Side-chain recognition between a minibinder and a rhodanese-related sulfurtransferase

The target was a rhodanese-related sulfurtransferase from Candidatus Nanohaloarchaeota, possibly a single domain of the full protein.

Target sequence: MDTITTEELQQLKDSGKPFRLVDVLSIDHFQEEHIQGAVNLPLSDIASEAMDRFDMNDEIIVYCKDKECSASPKAAAKLESIGFQNVKDYEEGLKGWKNAGKPTES

Starting binder, 82 residues: DHFIEMLIKKYSKSYDRVAEMVLKEASKTYSPKEILKVKNFLKKYKYQLLKKVLSKYKHKSSEYIIKQMVIFFNKIVGALLN

Backbone model:
Amino acid sequence: MDTITTEELQQLKDSGKPFRLVDVLSIDHFQEEHIQGAVNLPLSDIASEAMDRFDMNDEIIVYCKDKECSASPKAAAKLESIGFQNVKDYEEGLKGWKNAGKPTES
Amino acid sequence: DHFIEMLIKKYSKSYDRVAEMVLKEASKTYSPKEILKVKNFLKKYKYQLLKKVLSKYKHKSSEYIIKQMVIFFNKIVGALLN
């Protein structure tokens, strides 16, 4: 399981390289607040929807609430098991992003 | 690319046979409803899944490629049903 730090995620966003930032919590949590540029795909929907929404070669960064949240490592593992090759877990999640003073949206 | 598309055609029937074999074995553990879910997934995404395996193992023997399909399909069974 590959991980990405807050500064690495910022560098990726700044680079202009294409990637998918995926909030794996419920739509309600996503609509309340999410990392700028994220899309929502709840953990429970990954198996049924990921192959329709993403290319298997896409750079995919998954995250959830904070380091204690297990949804994002589970999401990353599930994506890898169905054939996605470039998946990273942003373990610090929404909380870590906000604590670093970085932008969110709703 | 031309080479991968040729391999996709070459292994199309092998894909179907491997899927049938893996699902038959999985049916010893999982319900018919669960097996149908995996069967439908493997049918829907056949091109993408076959292309992924062949792109990774394009210079390997047919025996090796078939072995990797079996491993991959068993991972998919676990991901969809667990």
């Amino acid at each position: 399981m590959d991980t990405i730090t807050t500064e690495e995620l910022q560098q990726l966003k700044d680079s202009g390289k294409p990637f998918r930032l995926v909030d794996v919590l419920s739509i309600d949590h996503f609509q309340e607040e999410h990392i700028q540029g994220a899309v929502n795909l709840p953990l429970s929907d990954i198996a049924s929807e990921a192959m329709d929404r993403f290319d298997m070669n896409d750079e995919i960064i998954v995250y959830c609430k904070d380091k204690e949240c297990s949804a994002s490592p589970k999401a990353a593992a599930k994506l890898e098991s169905i054939g996605f090759q470039n998946v990273k877990d942003y373990e610090e999640g929404l909380k870590g992003w906000k604590n670093a003073g970085k932008p969110t949206e709703s | 690319d031309h080479f991968i598309e040729m391999l996709i055609k070459k292994y199309s029937k092998s894909y179907d046979r491997v899927a049938e074999m893996v699902l038959k074995e999985a049916s010893k553990t999982y319900s018919p409803k669960e097996i149908l879910k995996v069967k439908n997934f493997l049918k829907k995404y056949k091109y993408q899944l076959l292309k992924k395996v062949l792109s990774k193992y394009k210079h390997k023997s047919s025996e090796y490629i078939i072995k990797q399909m079996v491993i991959f399909f068993n991972k998919i069974v676990g991901a969809l049903l667990n």

The site on the target comprised Ala47, Ser48, Met51, Asp52, Lys78, Ser81 and Ile82 in helices, with Met56, Gly83 and Gln85 in loops. All structures and effects described here were predicted by a structural model and, though plausible, have not been verified by experiment.

The binder approached with its second and third helices. On the second, Phe41, Tyr45, Gln48 and Leu49 gathered around target Met51, Lys44 formed a salt bridge with target Asp52, and Lys52 lay against target Met56. On the third, Phe72 met target Ile82 and Gly83, and Leu80 met target Ala47. Each design introduced one binder mutation into the template, meaning the best design up to that point.

With the first mutation, p.Tyr45Met, predicted binding suffered. Binder Tyr45 had rested against target Met51 and Asp52 and formed a hydrogen bond to Asp52. The variant could not be placed confidently on the target, so its contacts were unknown. Methionine is hydrophobic but has neither ring nor hydroxyl, and probably could not serve both a nonpolar and an acidic neighbour.

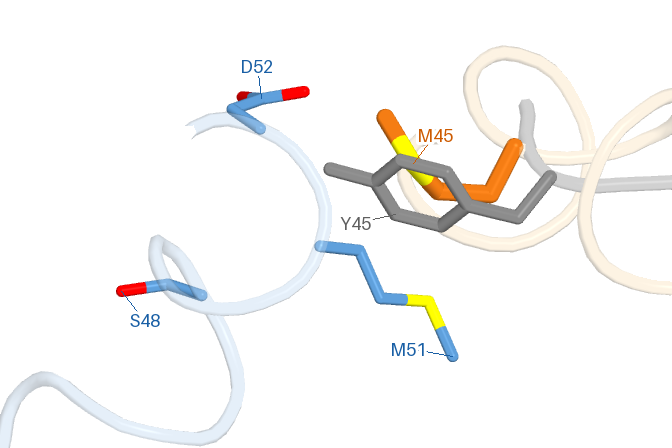
The p.Tyr45Met mutation beside target Ser48, Met51 and Asp52, with the old side chain gray, the new one orange and target residues blue. Only one of the repeated predictions is pictured each time, with dashes for its possible hydrogen bonds; a bond that most other predictions lack is treated as absent in the text.

The p.Ala79Tyr mutation appeared detrimental to predicted binding. Binder Ala79, on the third helix, had only grazed target Lys78, Ser81 and Ile82, and the tyrosine variant had no reliable bound arrangement. One possible reading was that the gap accommodated a methyl group but not a large ring.

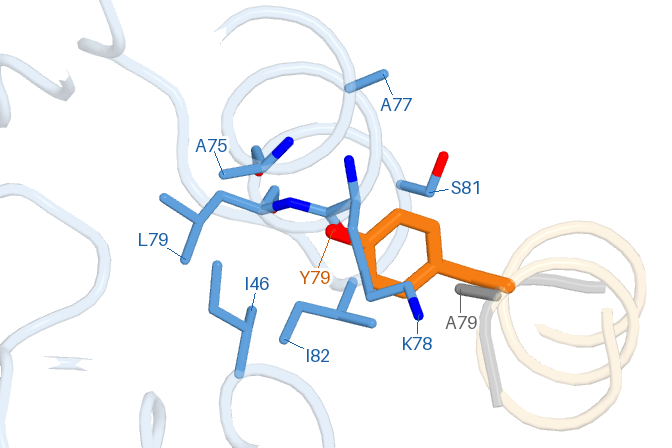
The p.Ala79Tyr variant, laid onto the earlier pose, near target Lys78, Ser81 and Ile82.

Carrying p.Tyr45Val, the binder was predicted to be weaker than the template. No dependable complex emerged to show what replaced the tyrosine's contacts with target Met51 and Asp52. Valine is short, branched close to the backbone and unable to hydrogen-bond through its side chain, so it probably offered little to either residue.

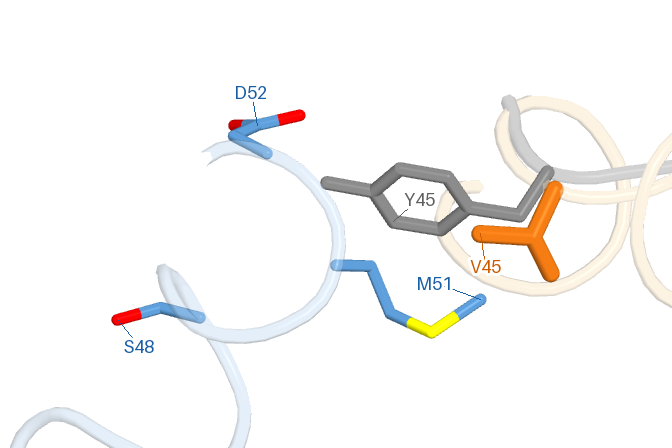
The p.Tyr45Val variant, laid onto the earlier pose, near target Ser48, Met51 and Asp52.

With p.Lys52Arg, the binder appeared in the model to bind much more tightly. The binder's lysine had packed only against target Met56. Arginine kept that contact, reached target Gln85 and formed a hydrogen bond to the backbone of target Gly83. Both side chains are positive, so the gain probably came from the broad, flat guanidinium group, which can lie along a loop while donating hydrogen bonds. This design became the template.

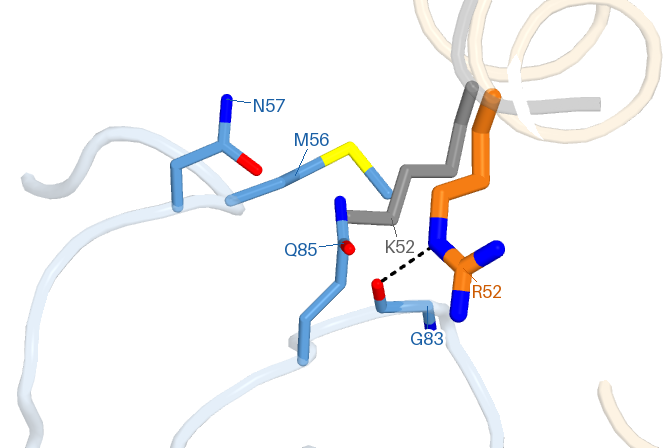
The p.Lys52Arg mutation beside target Met56, Gly83 and Gln85.

According to the prediction, p.Phe41Leu made the binder far worse at holding the target. Binder Phe41 had lain against target Met51 and Ile82, whereas the leucine variant found no convincing placement. Leucine preserved the nonpolar character, suggesting that the size or flat face of the ring also mattered.

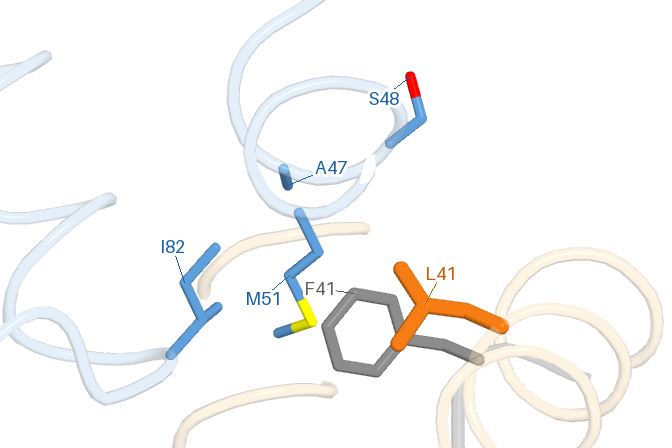
The p.Phe41Leu mutation near target Ala47, Met51 and Ile82.

Next to the template, the p.Phe41Met variant was computed to bind far less well. The new methionine still met target Met51, but no longer packed against target Ile82. A slender, flexible chain was probably a poor substitute for a rigid ring on this hydrophobic patch.

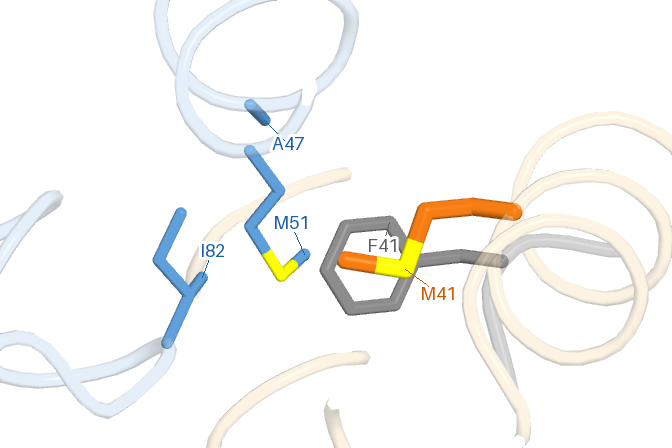
The p.Phe41Met mutation near target Ala47, Met51 and Ile82.

In the case of p.Leu49Asn, predicted binding suffered severely. Binder Leu49 had packed against target Met51, which asparagine scarcely reached. Elsewhere, binder Phe41, Arg52 and Phe72 lost packing with target Ile82, Met56 and Gly83, respectively. Binder Arg52 settled against Gly83, and binder Ala79 gained packing and a backbone hydrogen bond with target Lys78, but these did not compensate. A polar amide was probably ill suited to the nonpolar cluster around Met51.

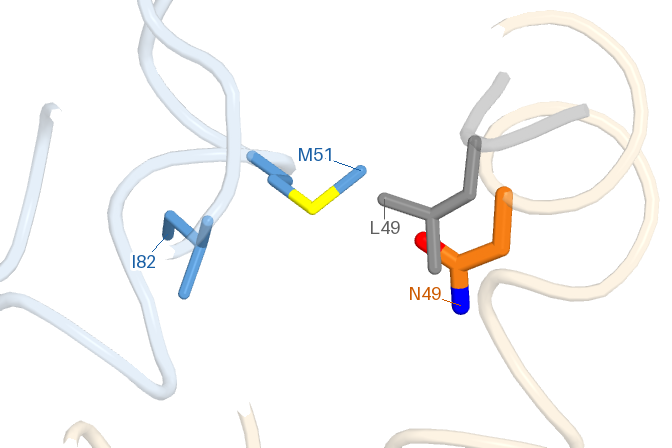
The p.Leu49Asn mutation near target Met51 and Ile82.

The p.Arg52His mutation appeared essentially inconsequential for predicted binding. Histidine packed against target Met56 and Gln85, as arginine had, and also against Gly83, but lacked the hydrogen bond to the Gly83 backbone. That bond was therefore apparently dispensable when another flat, nitrogen-containing group covered the loop residues. The template kept arginine.

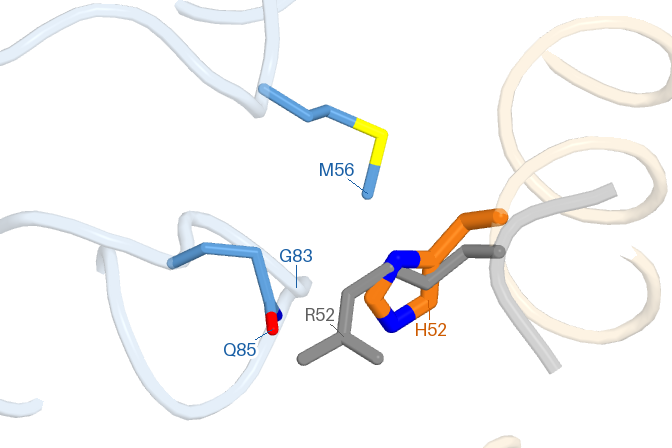
The p.Arg52His mutation beside target Met56, Gly83 and Gln85.

Carrying p.Gln48His, the binder was expected to be weaker than the template. In that template, binder Gln48 only brushed target Met51 and Met56, and histidine did the same. The contacts did not explain the loss.

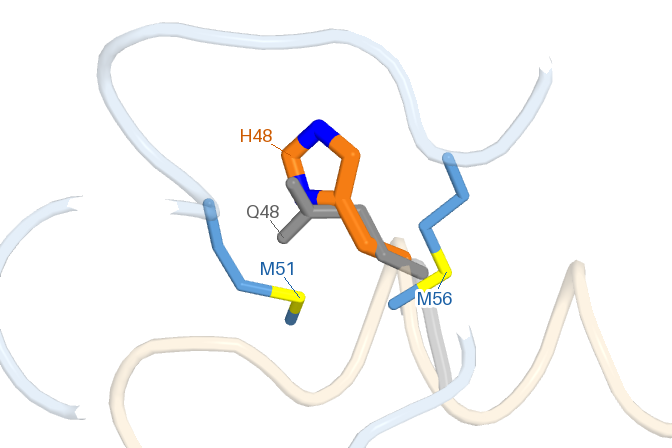
The p.Gln48His mutation near target Met51 and Met56.

With p.Tyr45Leu, the modelled binder appeared to bind much less tightly. The variant had no trustworthy position on the target. Leucine might in principle have replaced some of the tyrosine's packing on target Met51, but like methionine and valine it lacked both the ring and a hydrogen-bond donor for target Asp52.

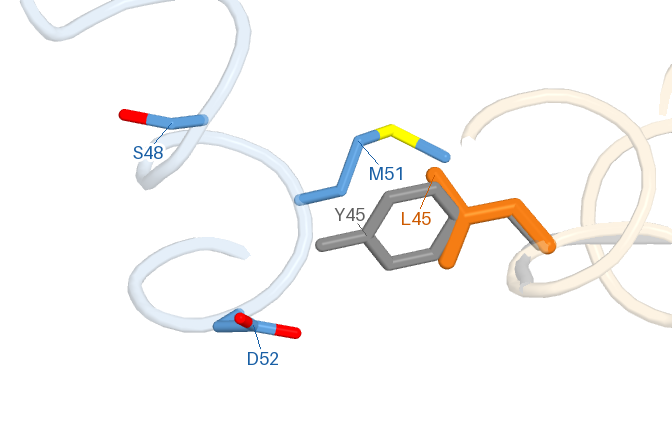
The p.Tyr45Leu variant, laid onto the earlier pose, near target Ser48, Met51 and Asp52.

The prediction for p.Phe72Val was a binder far worse at holding the target. Binder Phe72 had covered target Ile82 and Gly83, while valine made only glancing contact with target Ser81. Binder Tyr45 also lost its packing on target Asp52. Binder Arg52 and Ile76 gained packing on Gly83 and Ile82, respectively, and a backbone hydrogen bond joined binder Ala79 to target Lys78. Glycine leaves room for a ring to approach the backbone closely, and valine was probably too small to use that space.

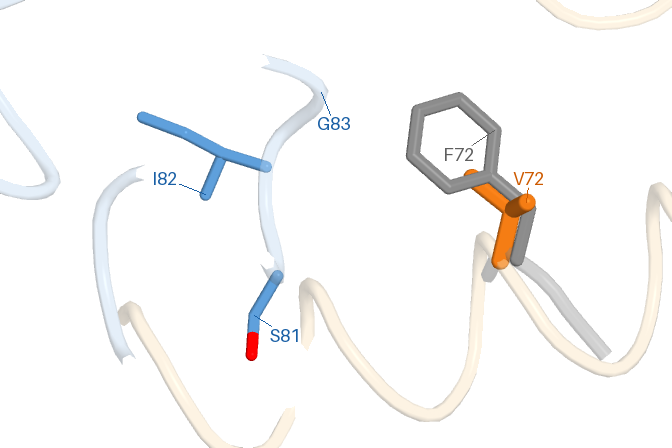
The p.Phe72Val mutation near target Ser81, Ile82 and Gly83.

Beside the template, the p.Phe72Met variant was predicted to bind less well. Methionine made no persistent target contact in place of the ring's packing on Ile82 and Gly83. Binder Ile76 and Leu80 gained contacts with target Ile82 and Ser48, respectively, and binder Ala79 again formed the backbone hydrogen bond with target Lys78. The penalty was milder than with valine, but length without a flat surface seemed insufficient.

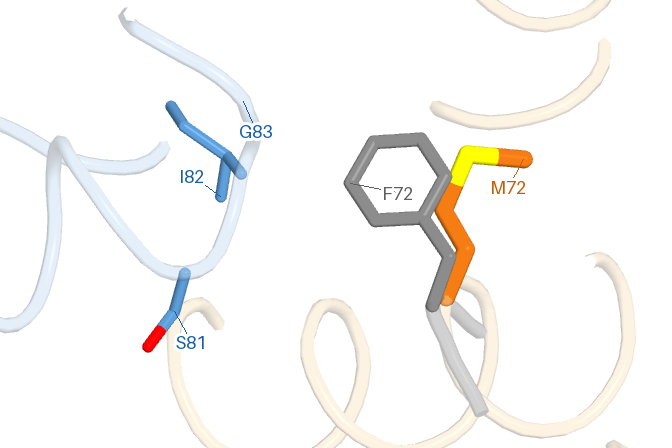
The p.Phe72Met mutation near target Ser81, Ile82 and Gly83.

As for p.Lys75Asn, predicted binding improved greatly. Binder Lys75 had hardly engaged target Ser81, whereas asparagine packed against it. Binder Arg52 gained packing on target Gly83, binder Ile76 met target Ile82, and binder Ala79 formed the backbone hydrogen bond with target Lys78, although binder Phe41 lost its packing on Ile82. The same three gains had accompanied p.Phe72Val, so they were not sufficient in themselves. A short, neutral amide may have fitted beside the serine better than a long, charged chain, particularly with target Lys78 nearby. This design became the template, carrying Arg52 and Asn75.

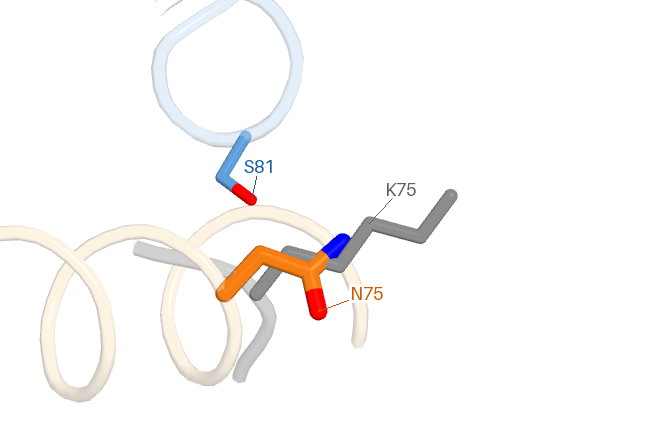
The p.Lys75Asn mutation beside target Ser81.

The p.Arg52Glu mutation appeared highly detrimental to predicted binding. Glutamate kept the packing on target Met56 and Gln85 and formed a hydrogen bond to Gln85, but lost both the packing and the backbone hydrogen bond at target Gly83. Binder Ala79 and Leu80 also lost packing that they had in this template with target Lys78 and Ser48, respectively. A carboxylate cannot donate a hydrogen bond to a backbone carbonyl, and its negative charge may have been unwelcome on this acidic target.

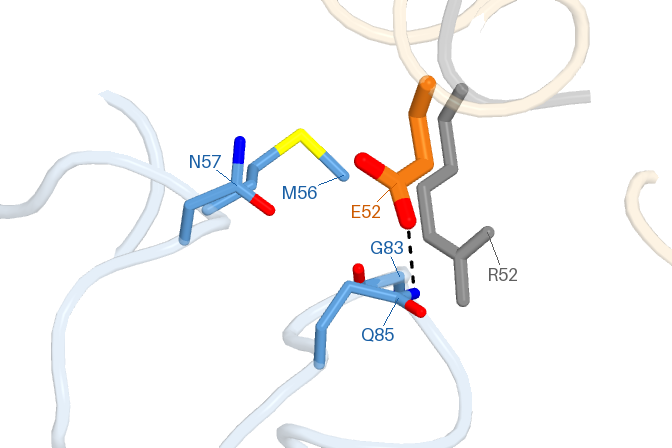
The p.Arg52Glu mutation near target Met56, Gly83 and Gln85.

Carrying p.Phe41Gly, the binder was computed to be much weaker than the template. Binder Phe41 had still packed against target Met51, and without it the bound arrangement was uncertain. Removing the side chain probably left a gap in the nonpolar cluster, and glycine may also have loosened the second helix.

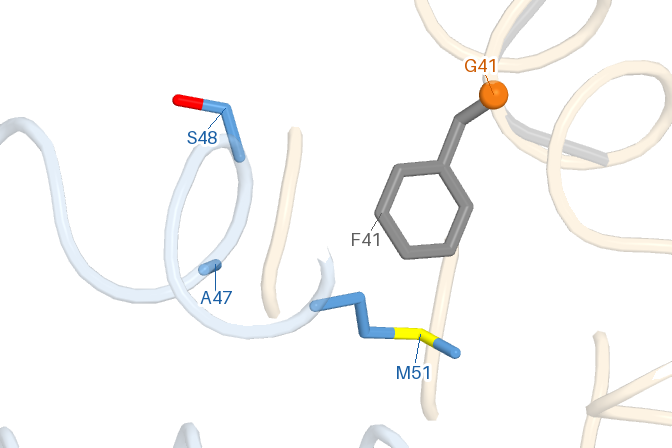
The p.Phe41Gly variant, laid onto the earlier pose, near target Ala47, Ser48 and Met51.

With p.Arg52Ile, the binder was predicted to bind far less tightly. Isoleucine packed against target Met56 and Gly83, but lost the contact with Gln85 and the backbone hydrogen bond. Binder Phe41 regained target Ile82, while binder Asn75, Ile76 and Leu80 lost their packing on target Ser81, Ile82 and Ser48, respectively. Histidine had managed without the hydrogen bond, so the likelier fault was a short, branched, nonpolar side chain that could not extend to Gln85.

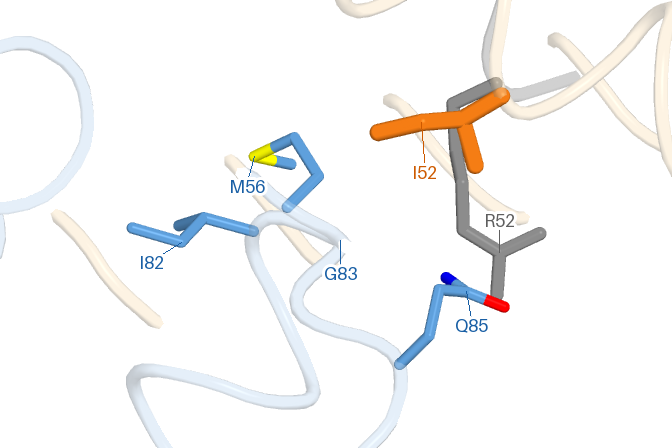
The p.Arg52Ile mutation near target Met56, Gly83 and Gln85.

According to the model, p.Tyr45Pro left the binder far worse at holding the target. No credible complex was obtained. Proline removed the ring and hydroxyl that had faced target Met51 and Asp52 and, lacking a backbone amide hydrogen, probably disturbed the second helix as well.

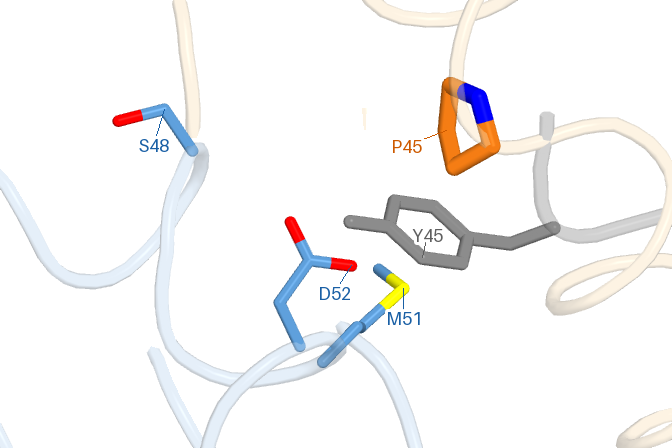
The p.Tyr45Pro mutation near target Ser48, Met51 and Asp52.

The best design overall combined p.Lys52Arg and p.Lys75Asn. It was predicted to bind far better than the starting design, with a confidently modelled interface.

Final binder: DHFIEMLIKKYSKSYDRVAEMVLKEASKTYSPKEILKVKNFLKKYKYQLLKRVLSKYKHKSSEYIIKQMVIFFNNIVGALLN

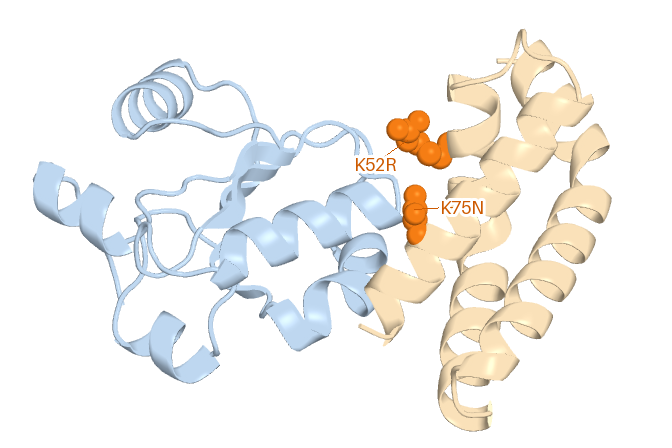
The whole final complex, with the target pale blue, the binder pale orange and the side chains that differ from the start as orange spheres.

The predictions favored a binder that surrounded target Met51 with aromatic and nonpolar side chains: phenylalanine at binder position 41, leucine at 49, and tyrosine at 45, which also hydrogen-bonded to target Asp52. Binder Lys44 supplied a salt bridge to Asp52, though its importance went untested. At the target's Met56, Gly83 and Gln85, the model preferred a flat, nitrogen-containing group from binder position 52, either arginine or histidine. On the third helix it favored phenylalanine at 72 over target Ile82 and Gly83, a compact asparagine at 75 beside target Ser81, and a small alanine at 79 beside target Lys78, with the untested Ile76 and Leu80 adding nonpolar contact.

The predictions disfavored nonaromatic replacements at binder positions 41, 45 and 72, even hydrophobic ones, along with a polar amide at 49, histidine at 48 and a bulky ring at 79. Lysine was the poorer choice at both 52 and 75, and an acidic or branched nonpolar side chain at 52 carried a large predicted penalty.